The target was a methyltransferase family protein from Actinomycetes.

Target sequence: MQRTTDTESDPQPFEAALSGHARRLELADGRLMSLAVGRWHELADQDDHWMLKHCHGPTIDLGCGPGRLVQALTERGVRALGVDTSPRAVRQCRARGAPALQRDAFASLPNEGHWRHVLLADGNIGIGGSPRTLLRRAISMVRPSGTVLLEIERHGAGLWRGAARLRGPVGSIGSWFPWAVVGADALPELAASSGLRVTRTYARNRRWFAELVRCPS

Starting minibinder sequence: MSEDMRRLAEDLISKANELMEKGKPEDYQTLKIVLRILIIIYGDVPEYRKDIERLADFVERLKKEIEAQ

A model of the two together, with the target as the first chain:
């Protein structure tokens, strides 16, 4: 079943975080995860550098948020485009000089099959609640020699799928939406079952990253 | 190219044309972003080459006007 925004007028589940009213994500299993909301609005930092240095050609950032990575790539001369469902995020991205479109990662996107790199930073492998589905979507975006670069959770976090909602200082904000969490330990099997394989990994300052390539068919 | 992608191009070009007609310095950043999007998505599409070239020339002229102030 395809999800669409409708007359209820809140197509972005992370709106309260983007506007500064929530800093945590409540998972339906009871866990609370901190969101690095401040980092979303800052310049790309040294921890982001590993992903950025592996973007050598046209790059699409799925769930770009306020656009720190798209901005950094654009400043380095890389053709980079961000997509996000939040009109606030897209406006913030464009205001910092980074190209972005308001689009669902699962809807029609430009240059499908021709991107050299797809980014899924800040835990965005969780978009839609099915990492397998999202990785297959990423495959449809990249050229055969292209890569998927993602930020994941620590080794031991496993694979979790469920519902999440934002948590503000006084309580939960908004409706439950589908989400997922993928740890470094779960990524190799997930990638293989999605037609990808892990070729590089990197960890720094409690952040974990990976590069995936398409498997030969 | 899909109809959705043709509509996106038309919308971007229409926005650029509206802003170029006014020629206001405060629209420089918006015009520059629209140009970047058009180049990334449609830079190799002959149908839009003239529109992209016109916008690129305009953005460059506006940049020089701003720098001369």
């Amino acid at each position: 079943m395809q999800r669409t925004t409708d007359t209820e007028s809140d197509p972005q589940p992370f709106e309260a975080a983007l506007s500064g009213h929530a800093r945590r994500l409540e998972l339906a299993d009871g866990r609370l995860m901190s969101l690095a909301v401040g980092r979303w609005h800052e310049l790309a930092d040294q921890d982001d550098h590993w992903m950025l240095k592996h973007c050598h050609g046209p790059t699409i950032d799925l769930g770009c948020g306020p656009g720190r990575l798209v901005q950094a790539l654009t400043e380095r001369g890389v053709r980079a485009l961000g997509v996000d469902t939040s009109p606030r995020a897209v406006r913030q991205c464009r205001a910092r000089g980074a190209p972005a479109l308001q689009r669902d990662a699962f809807a029609s996107l430009p240059n499908e099959g021709h991107w050299r790199h797809v980014l899924l930073a800040d835990g965005n492998i969780g978009i839609g609640g099915s990492p397998r589905t999202l990785l297959r979507r990423a495959i449809s975006m990249v050229r055969p020699s292209g890569t998927v670069l993602l930020e994941i959770e620590r080794h031991g976090a496993g694979l979790w799928r469920g519902a999440a909602r934002l948590r503000g200082p006084v309580g939960s904000i908004g409706s439950w939406f589908p989400w997922a969490v993928v740890g470094a330990d779960a990524l190799p099997e997930l990638a293989a079952s999605s037609g990808l394989r892990v070729t590089r990994t990197y960890a720094r300052n409690r952040r974990w990253f990976a590069e995936l390539v398409r498997c030969p068919s | 190219m899909s109809e959705d992608m043709r509509r996106l191009a038309e919308d971007l070009i229409s926005k650029a044309n509206e802003l170029m007609e006014k020629g206001k310095p405060e629209d420089y950043q918006t015009l520059k972003i629209v140009l970047r999007i058009l180049i990334i998505i449609y830079g190799d599409v002959p149908e839009y080459r003239k529109d992209i070239e016109r916008l690129a020339d305009f953005v460059e002229r506006l940049k020089k006007e701003i720098e001369a102030q």

All structures and effects on binding described here were predicted by a model, and none was measured in a lab.

## Round 1: I37→R

The binder's I37, on helix 2, lay against the target's P99 and L101. With I37→R, the design scored far below the starting sequence, which was kept. The model could not place this variant reliably, but a charged side chain is probably a poor partner for the nonpolar surface of a proline and a leucine.

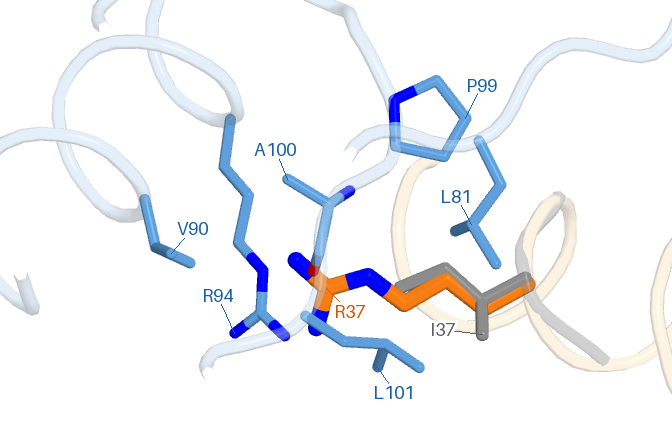
I37→R overlaid on the earlier pose, with the old side chain gray, the new one orange and target residues, including P99 and L101, blue. These views use one predicted model apiece and draw its polar contacts as dashes; the text follows the consensus of the predictions, so the two can differ.

## Round 2: R36→Y

R36→Y replaced a helix 2 arginine that touched the target's P99 and hydrogen-bonded to its backbone at G97. This also scored far below the start, and no dependable binding mode emerged. Arginine carries hydrogen-bond donors on a long, flexible arm, and a rigid tyrosine may have been unable to reach the same backbone.

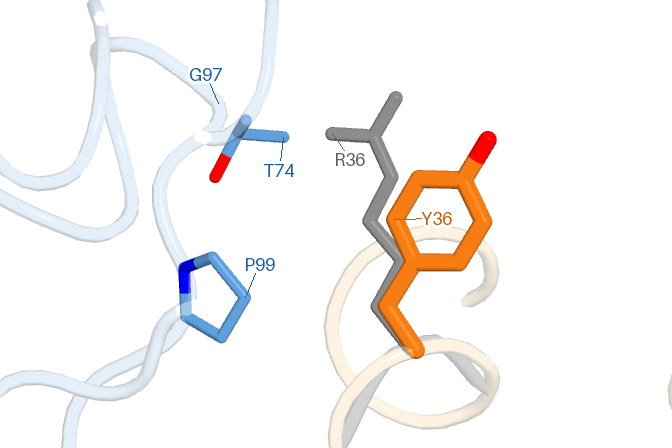
R36→Y overlaid on the earlier pose, beside target T74, G97 and P99.

## Round 3: I37→W and I41→S

I37→W enlarged the side chain facing target P99 and L101, while I41→S shrank the one a helical turn along, which rested on target L81 and P110. The pair scored about level with the start and was not kept.

The binder sat differently, with W37 against target T74 and P99 and hydrogen-bonded to the backbone of A80. S41 only grazed target R79. The tryptophan's new contacts may have offset those lost, though the changed pose says little about how either mutation suits the original one.

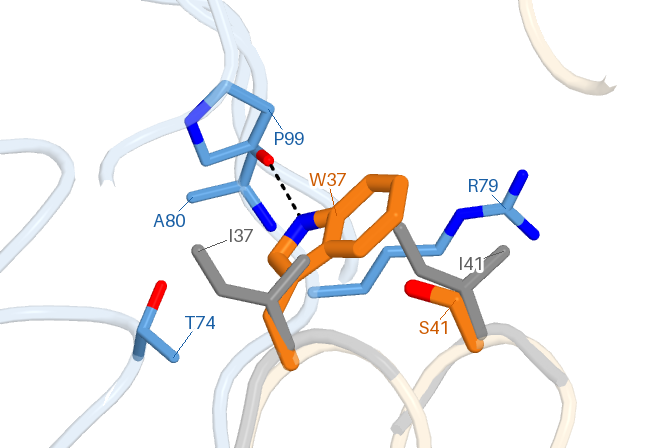
I37→W and I41→S near target T74, R79, A80 and P99, with the old binder overlaid on the new pose.

## Round 4: D4→E and V34→L

D4→E lengthened a helix 1 residue that only brushed the target's R103 and S108, and V34→L changed a helix 2 residue with no consistent target contact. Together they scored far above the start, giving a new best design so far.

E4 formed a salt bridge with target R103, and the binder's M5 picked up a contact with target S108. L34 still had no consistent partner on the target. Glutamate's extra methylene plausibly brought the charge within reach, while leucine generally suits a helix better than valine. Neither mutation was tried alone, so the credit belongs to the pair.

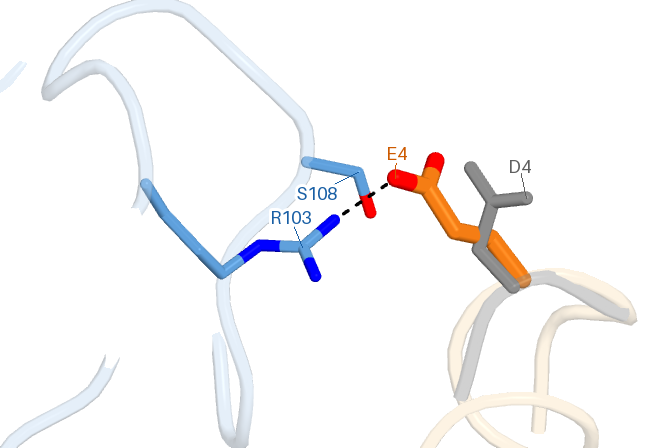
D4→E beside target R103 and S108.

## Round 5: I33→Y

On helix 2, I33 nestled against the target's R94, G97, A98 and P99, where a helix gives way to a loop. I33→Y scored far below the best design so far.

Y33 kept target R94 and P99 and hydrogen-bonded to the backbone of A100, but lost G97 and A98. The binder's M5 also left target S108. The ring was probably too bulky to sit close to the loop, and the new hydrogen bond did not make up for it.

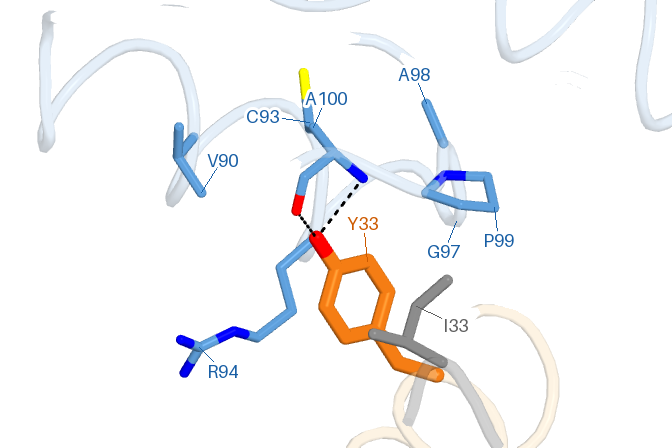
I33→Y among target residues including R94, G97, A98, P99 and A100.

## Round 6: I33→F and I41→M

I33→F put another aromatic ring opposite target R94 and the G97 to P99 loop, and I41→M replaced the isoleucine on target L81 and P110. The variant scored far below the best design so far, with no trustworthy pose. Crowding at position 33 would agree with the tyrosine result, but the methionine may have contributed too.

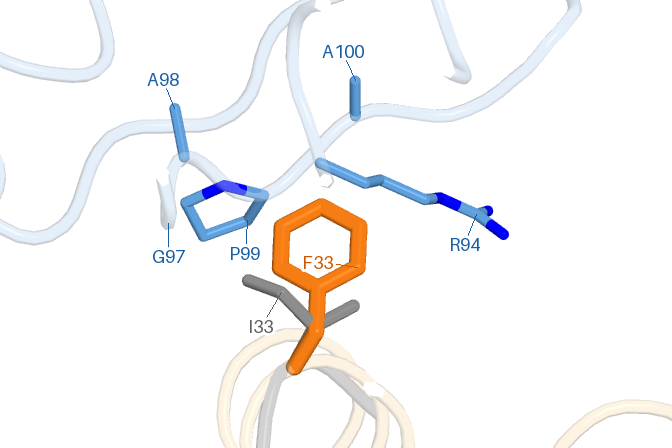
I33→F overlaid on the earlier pose, near target R94, G97, A98 and P99.

## Round 7: I37→E

I37→E brought an acid to the position that covered target P99 and L101. It scored far below the best design so far.

E37 made a salt bridge with target R94, hydrogen-bonded to the backbone of A100 and still touched P99. However, it no longer covered target L101, and the binder's M5 came away from target S108 and L109. The new polar interactions apparently could not repay the lost packing and the cost of stripping water from a charge.

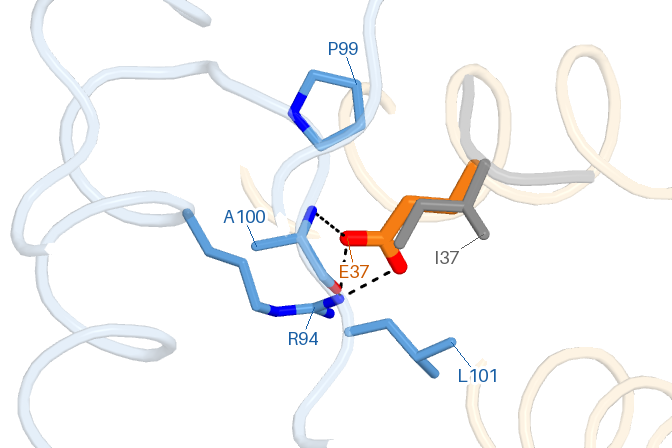
I37→E with target R94, P99, A100 and L101.

## Round 8: I40→S and I41→L

The binder's I40 leaned on target R79, P99 and W115 and made a backbone hydrogen bond with N111, while I41 met target L81 and P110. Combining I40→S with I41→L gave a design that scored far below the best so far, and its placement was uncertain. Serine would remove much of a broad nonpolar contact, although that cannot be separated from leucine's change of shape next door.

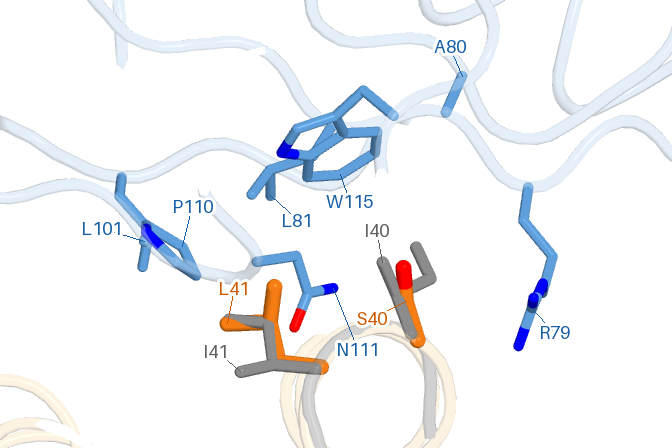
I40→S and I41→L overlaid on the earlier pose, near target R79, L81, P110, N111 and W115.

## Round 9: E4→Y and I41→Y

E4→Y replaced the salt-bridge partner of target R103, and I41→Y replaced the side chain on target L81 and P110. The two tyrosines scored far below the best design so far. The model settled on no convincing complex, so the lost charge, the added bulk or both could have been responsible.

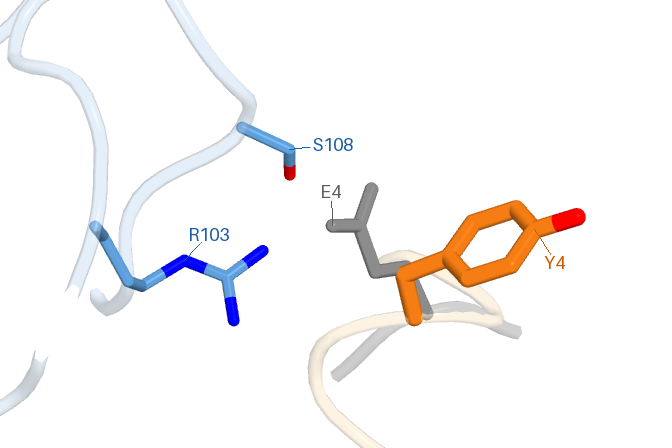
E4→Y overlaid on the earlier pose, beside target R103 and S108.

## Round 10: I33→E

I33→E put a charge where isoleucine had touched target R94, G97, A98 and P99. The result scored far below the best design so far and could not be placed with confidence. Despite the nearby arginine, this spot probably offers mostly backbone and nonpolar atoms, which would leave a carboxylate poorly satisfied.

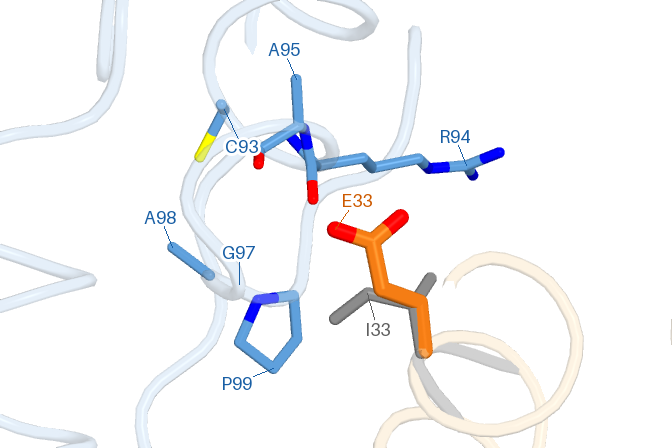
I33→E overlaid on the earlier pose, near target R94, G97, A98 and P99.

## Round 11: I37→Q and I41→Y

I37→Q made the residue over target P99 and L101 polar, and I41→Y enlarged the one on target L81 and P110. Against the best design so far, the pair scored far below, leaving no reliable contacts to inspect. Glutamine may have shared the trouble that arginine and glutamate had at position 37, but Y41 had also appeared in a poorly scoring pair.

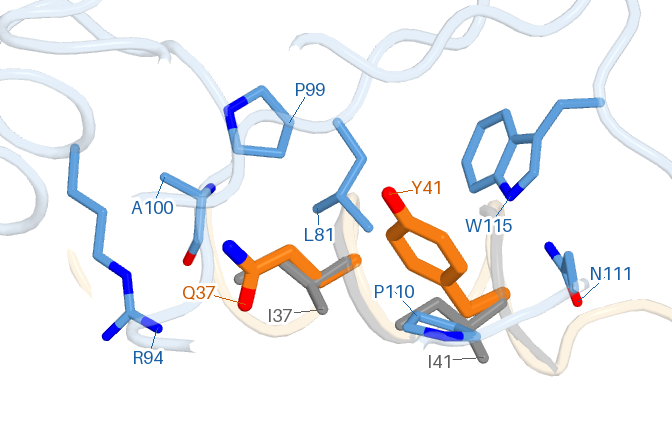
I37→Q and I41→Y overlaid on the earlier pose, near target L81, P99, P110 and W115.

## Round 12: M5→L

On helix 1, M5 stretched along the target loop formed by S108, L109 and P110. The conservative swap M5→L scored far below the best design so far.

L5 reached only target P110. A branched leucine may fit this loop less easily than a slender, flexible methionine, though the missing contacts alone may not explain so large a drop.

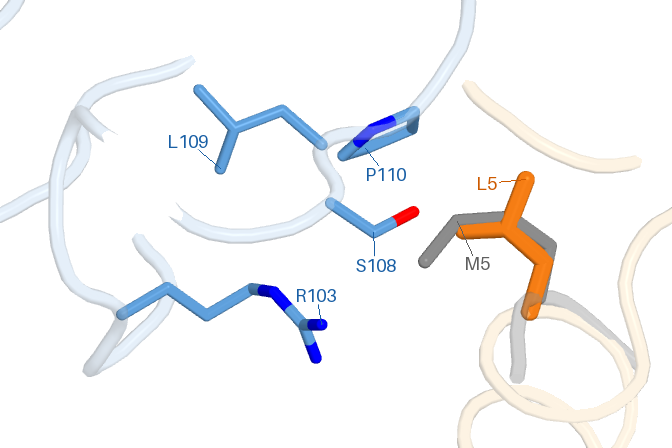
M5→L beside target R103, S108, L109 and P110.

## Round 13: I33→A

I33→A left just a methyl group where isoleucine had met target R94, G97, A98 and P99. This scored far above the best design so far and took its place, carrying E4 and L34 along.

A33 still touched target R94, G97 and A98, and the binder's Q29 now lay against target A95, R96 and G97. In exchange, position 33 lost target P99, M5 lost target S108 and L109, and I41 lost target L81. The small side chain probably let this part of helix 2 settle closer to the target, which also fits the poor results with aromatics and glutamate.

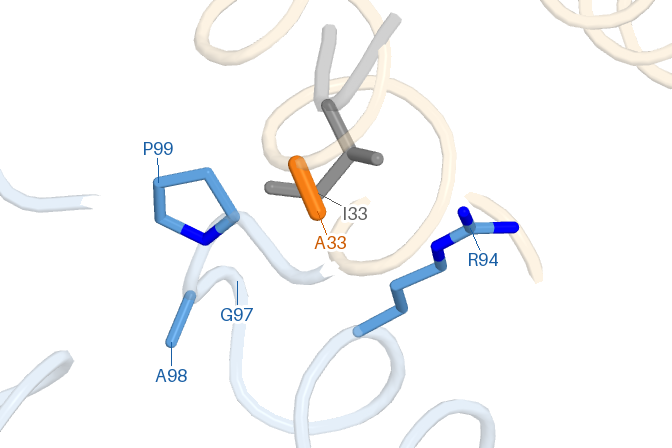
I33→A with target R94, G97, A98 and P99.

## Round 14: I41→E

The binder's I41 now touched only target P110. I41→E scored far below the best design so far, and the model found no credible pose. With no second mutation involved, this suggests that a negative charge is poorly tolerated beside the proline ring, even where the existing contact looks modest.

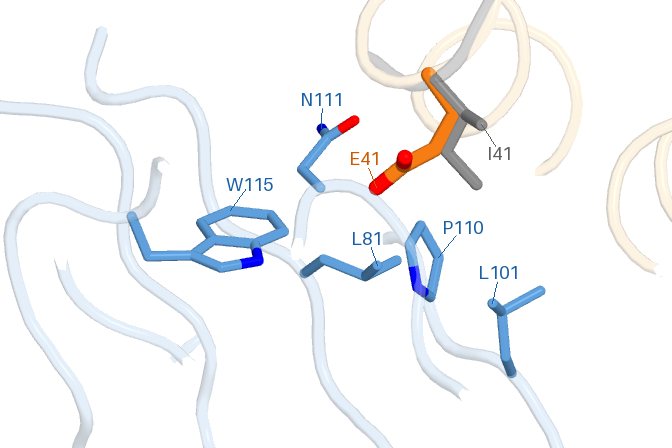
I41→E overlaid on the earlier pose, near target L81, L101, P110 and W115.

## Round 15: Q29→S

Q29→S shortened the helix 2 side chain lying on target A95, R96 and G97. It scored on a par with the best design so far, and glutamine stayed. S29 only skimmed those target residues and R94, so glutamine's contacts were probably not the main reason for the gain in round 13.

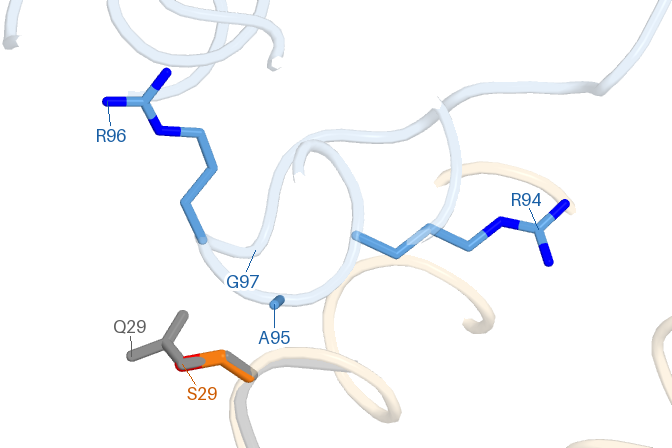
Q29→S beside target R94, A95, R96 and G97.

## Round 16: R36→L and I40→K

R36→L removed the arginine that touched target T74 and P99 and hydrogen-bonded to the G97 backbone. I40→K replaced the isoleucine that rested on target R79 and P99 and had a backbone hydrogen bond with N111. The variant scored far below the best design so far, without a well-defined pose. Leucine's side chain cannot donate a hydrogen bond, and lysine would bring a positive charge near target R79, so either could have hurt.

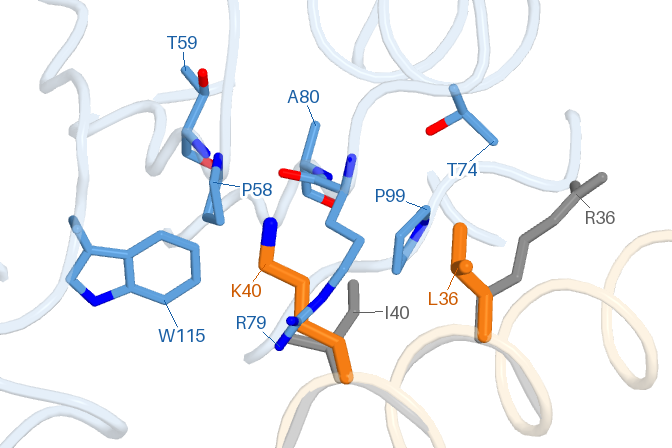
R36→L and I40→K overlaid on the earlier pose, near target T74, R79, P99 and W115.

## Round 17: L8→D and I41→V

L8→D replaced a helix 1 leucine that touched target L101, and I41→V trimmed the side chain on target P110. The pair scored about even with the best design so far and was not carried forward.

D8 formed a salt bridge with target R103, and V41 stayed on P110. Elsewhere, the binder's M5 lost target P110 and its Q29 lost target A95. The new charge pair may have balanced the lost packing, but the two mutations' separate effects are unknown.

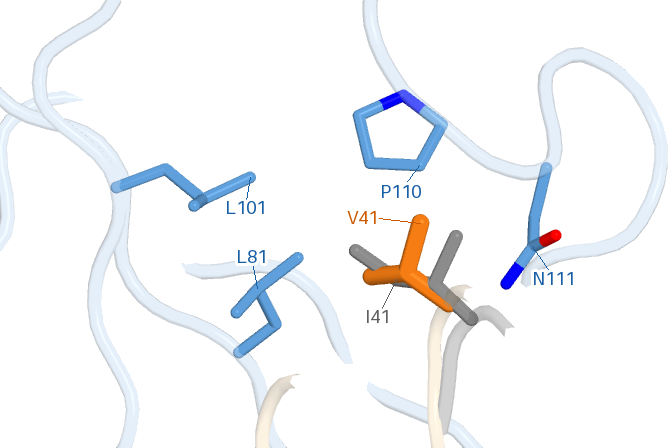
I41→V with target L81, L101, P110 and N111.

## The overall best design

The design from round 13 was the best overall. It carried D4→E, I33→A and V34→L and scored far above the start.

Final sequence: MSEEMRRLAEDLISKANELMEKGKPEDYQTLKALLRILIIIYGDVPEYRKDIERLADFVERLKKEIEAQ

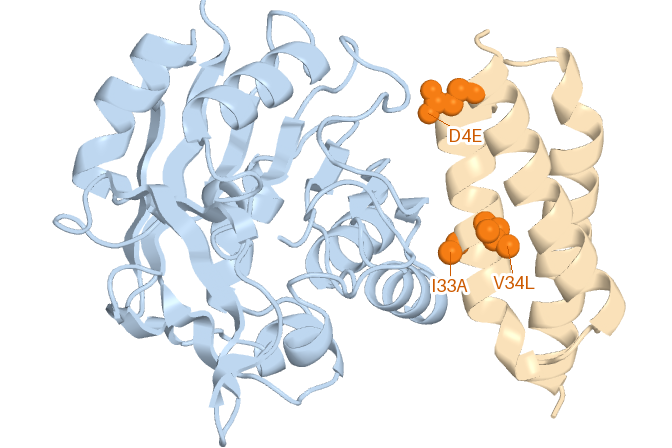
The final complex, with the target pale blue, the binder pale orange and side chains that differ from the start as orange spheres.

Its interface was predicted with confidence. Helix 2 supplied most of it, through Q29, A33, R36, I37, I40 and I41. In this complex the binder's L34 also touched target R94, and its T30 made a backbone-to-backbone hydrogen bond with that residue. From helix 1, E4 paired with target R103, M5 touched target P110, and L8 and L12 covered target L101.

## What the predictions favor

The predictions favored a helix lying close along the target's R94 to L101 stretch, with a small alanine at binder position 33, arginine at 36 to reach the target's G97 backbone, and a hydrophobic residue at 37 over target P99 and L101. Isoleucine was never bettered at 40 or 41, although 40 was only changed in pairs and valine at 41 was tolerated in one. On helix 1, methionine was preferred to leucine at 5, and glutamate at 4, facing target R103, was favored together with leucine at 34 on helix 2. Position 29 was more forgiving, as perhaps was 8.

For predicted binding, the things to avoid were bulk or an acid at 33, tyrosine at 36, either charge at 37 and an acid at 41. At the center of this interface, new hydrogen bonds and salt bridges were generally a poor trade for close nonpolar fit.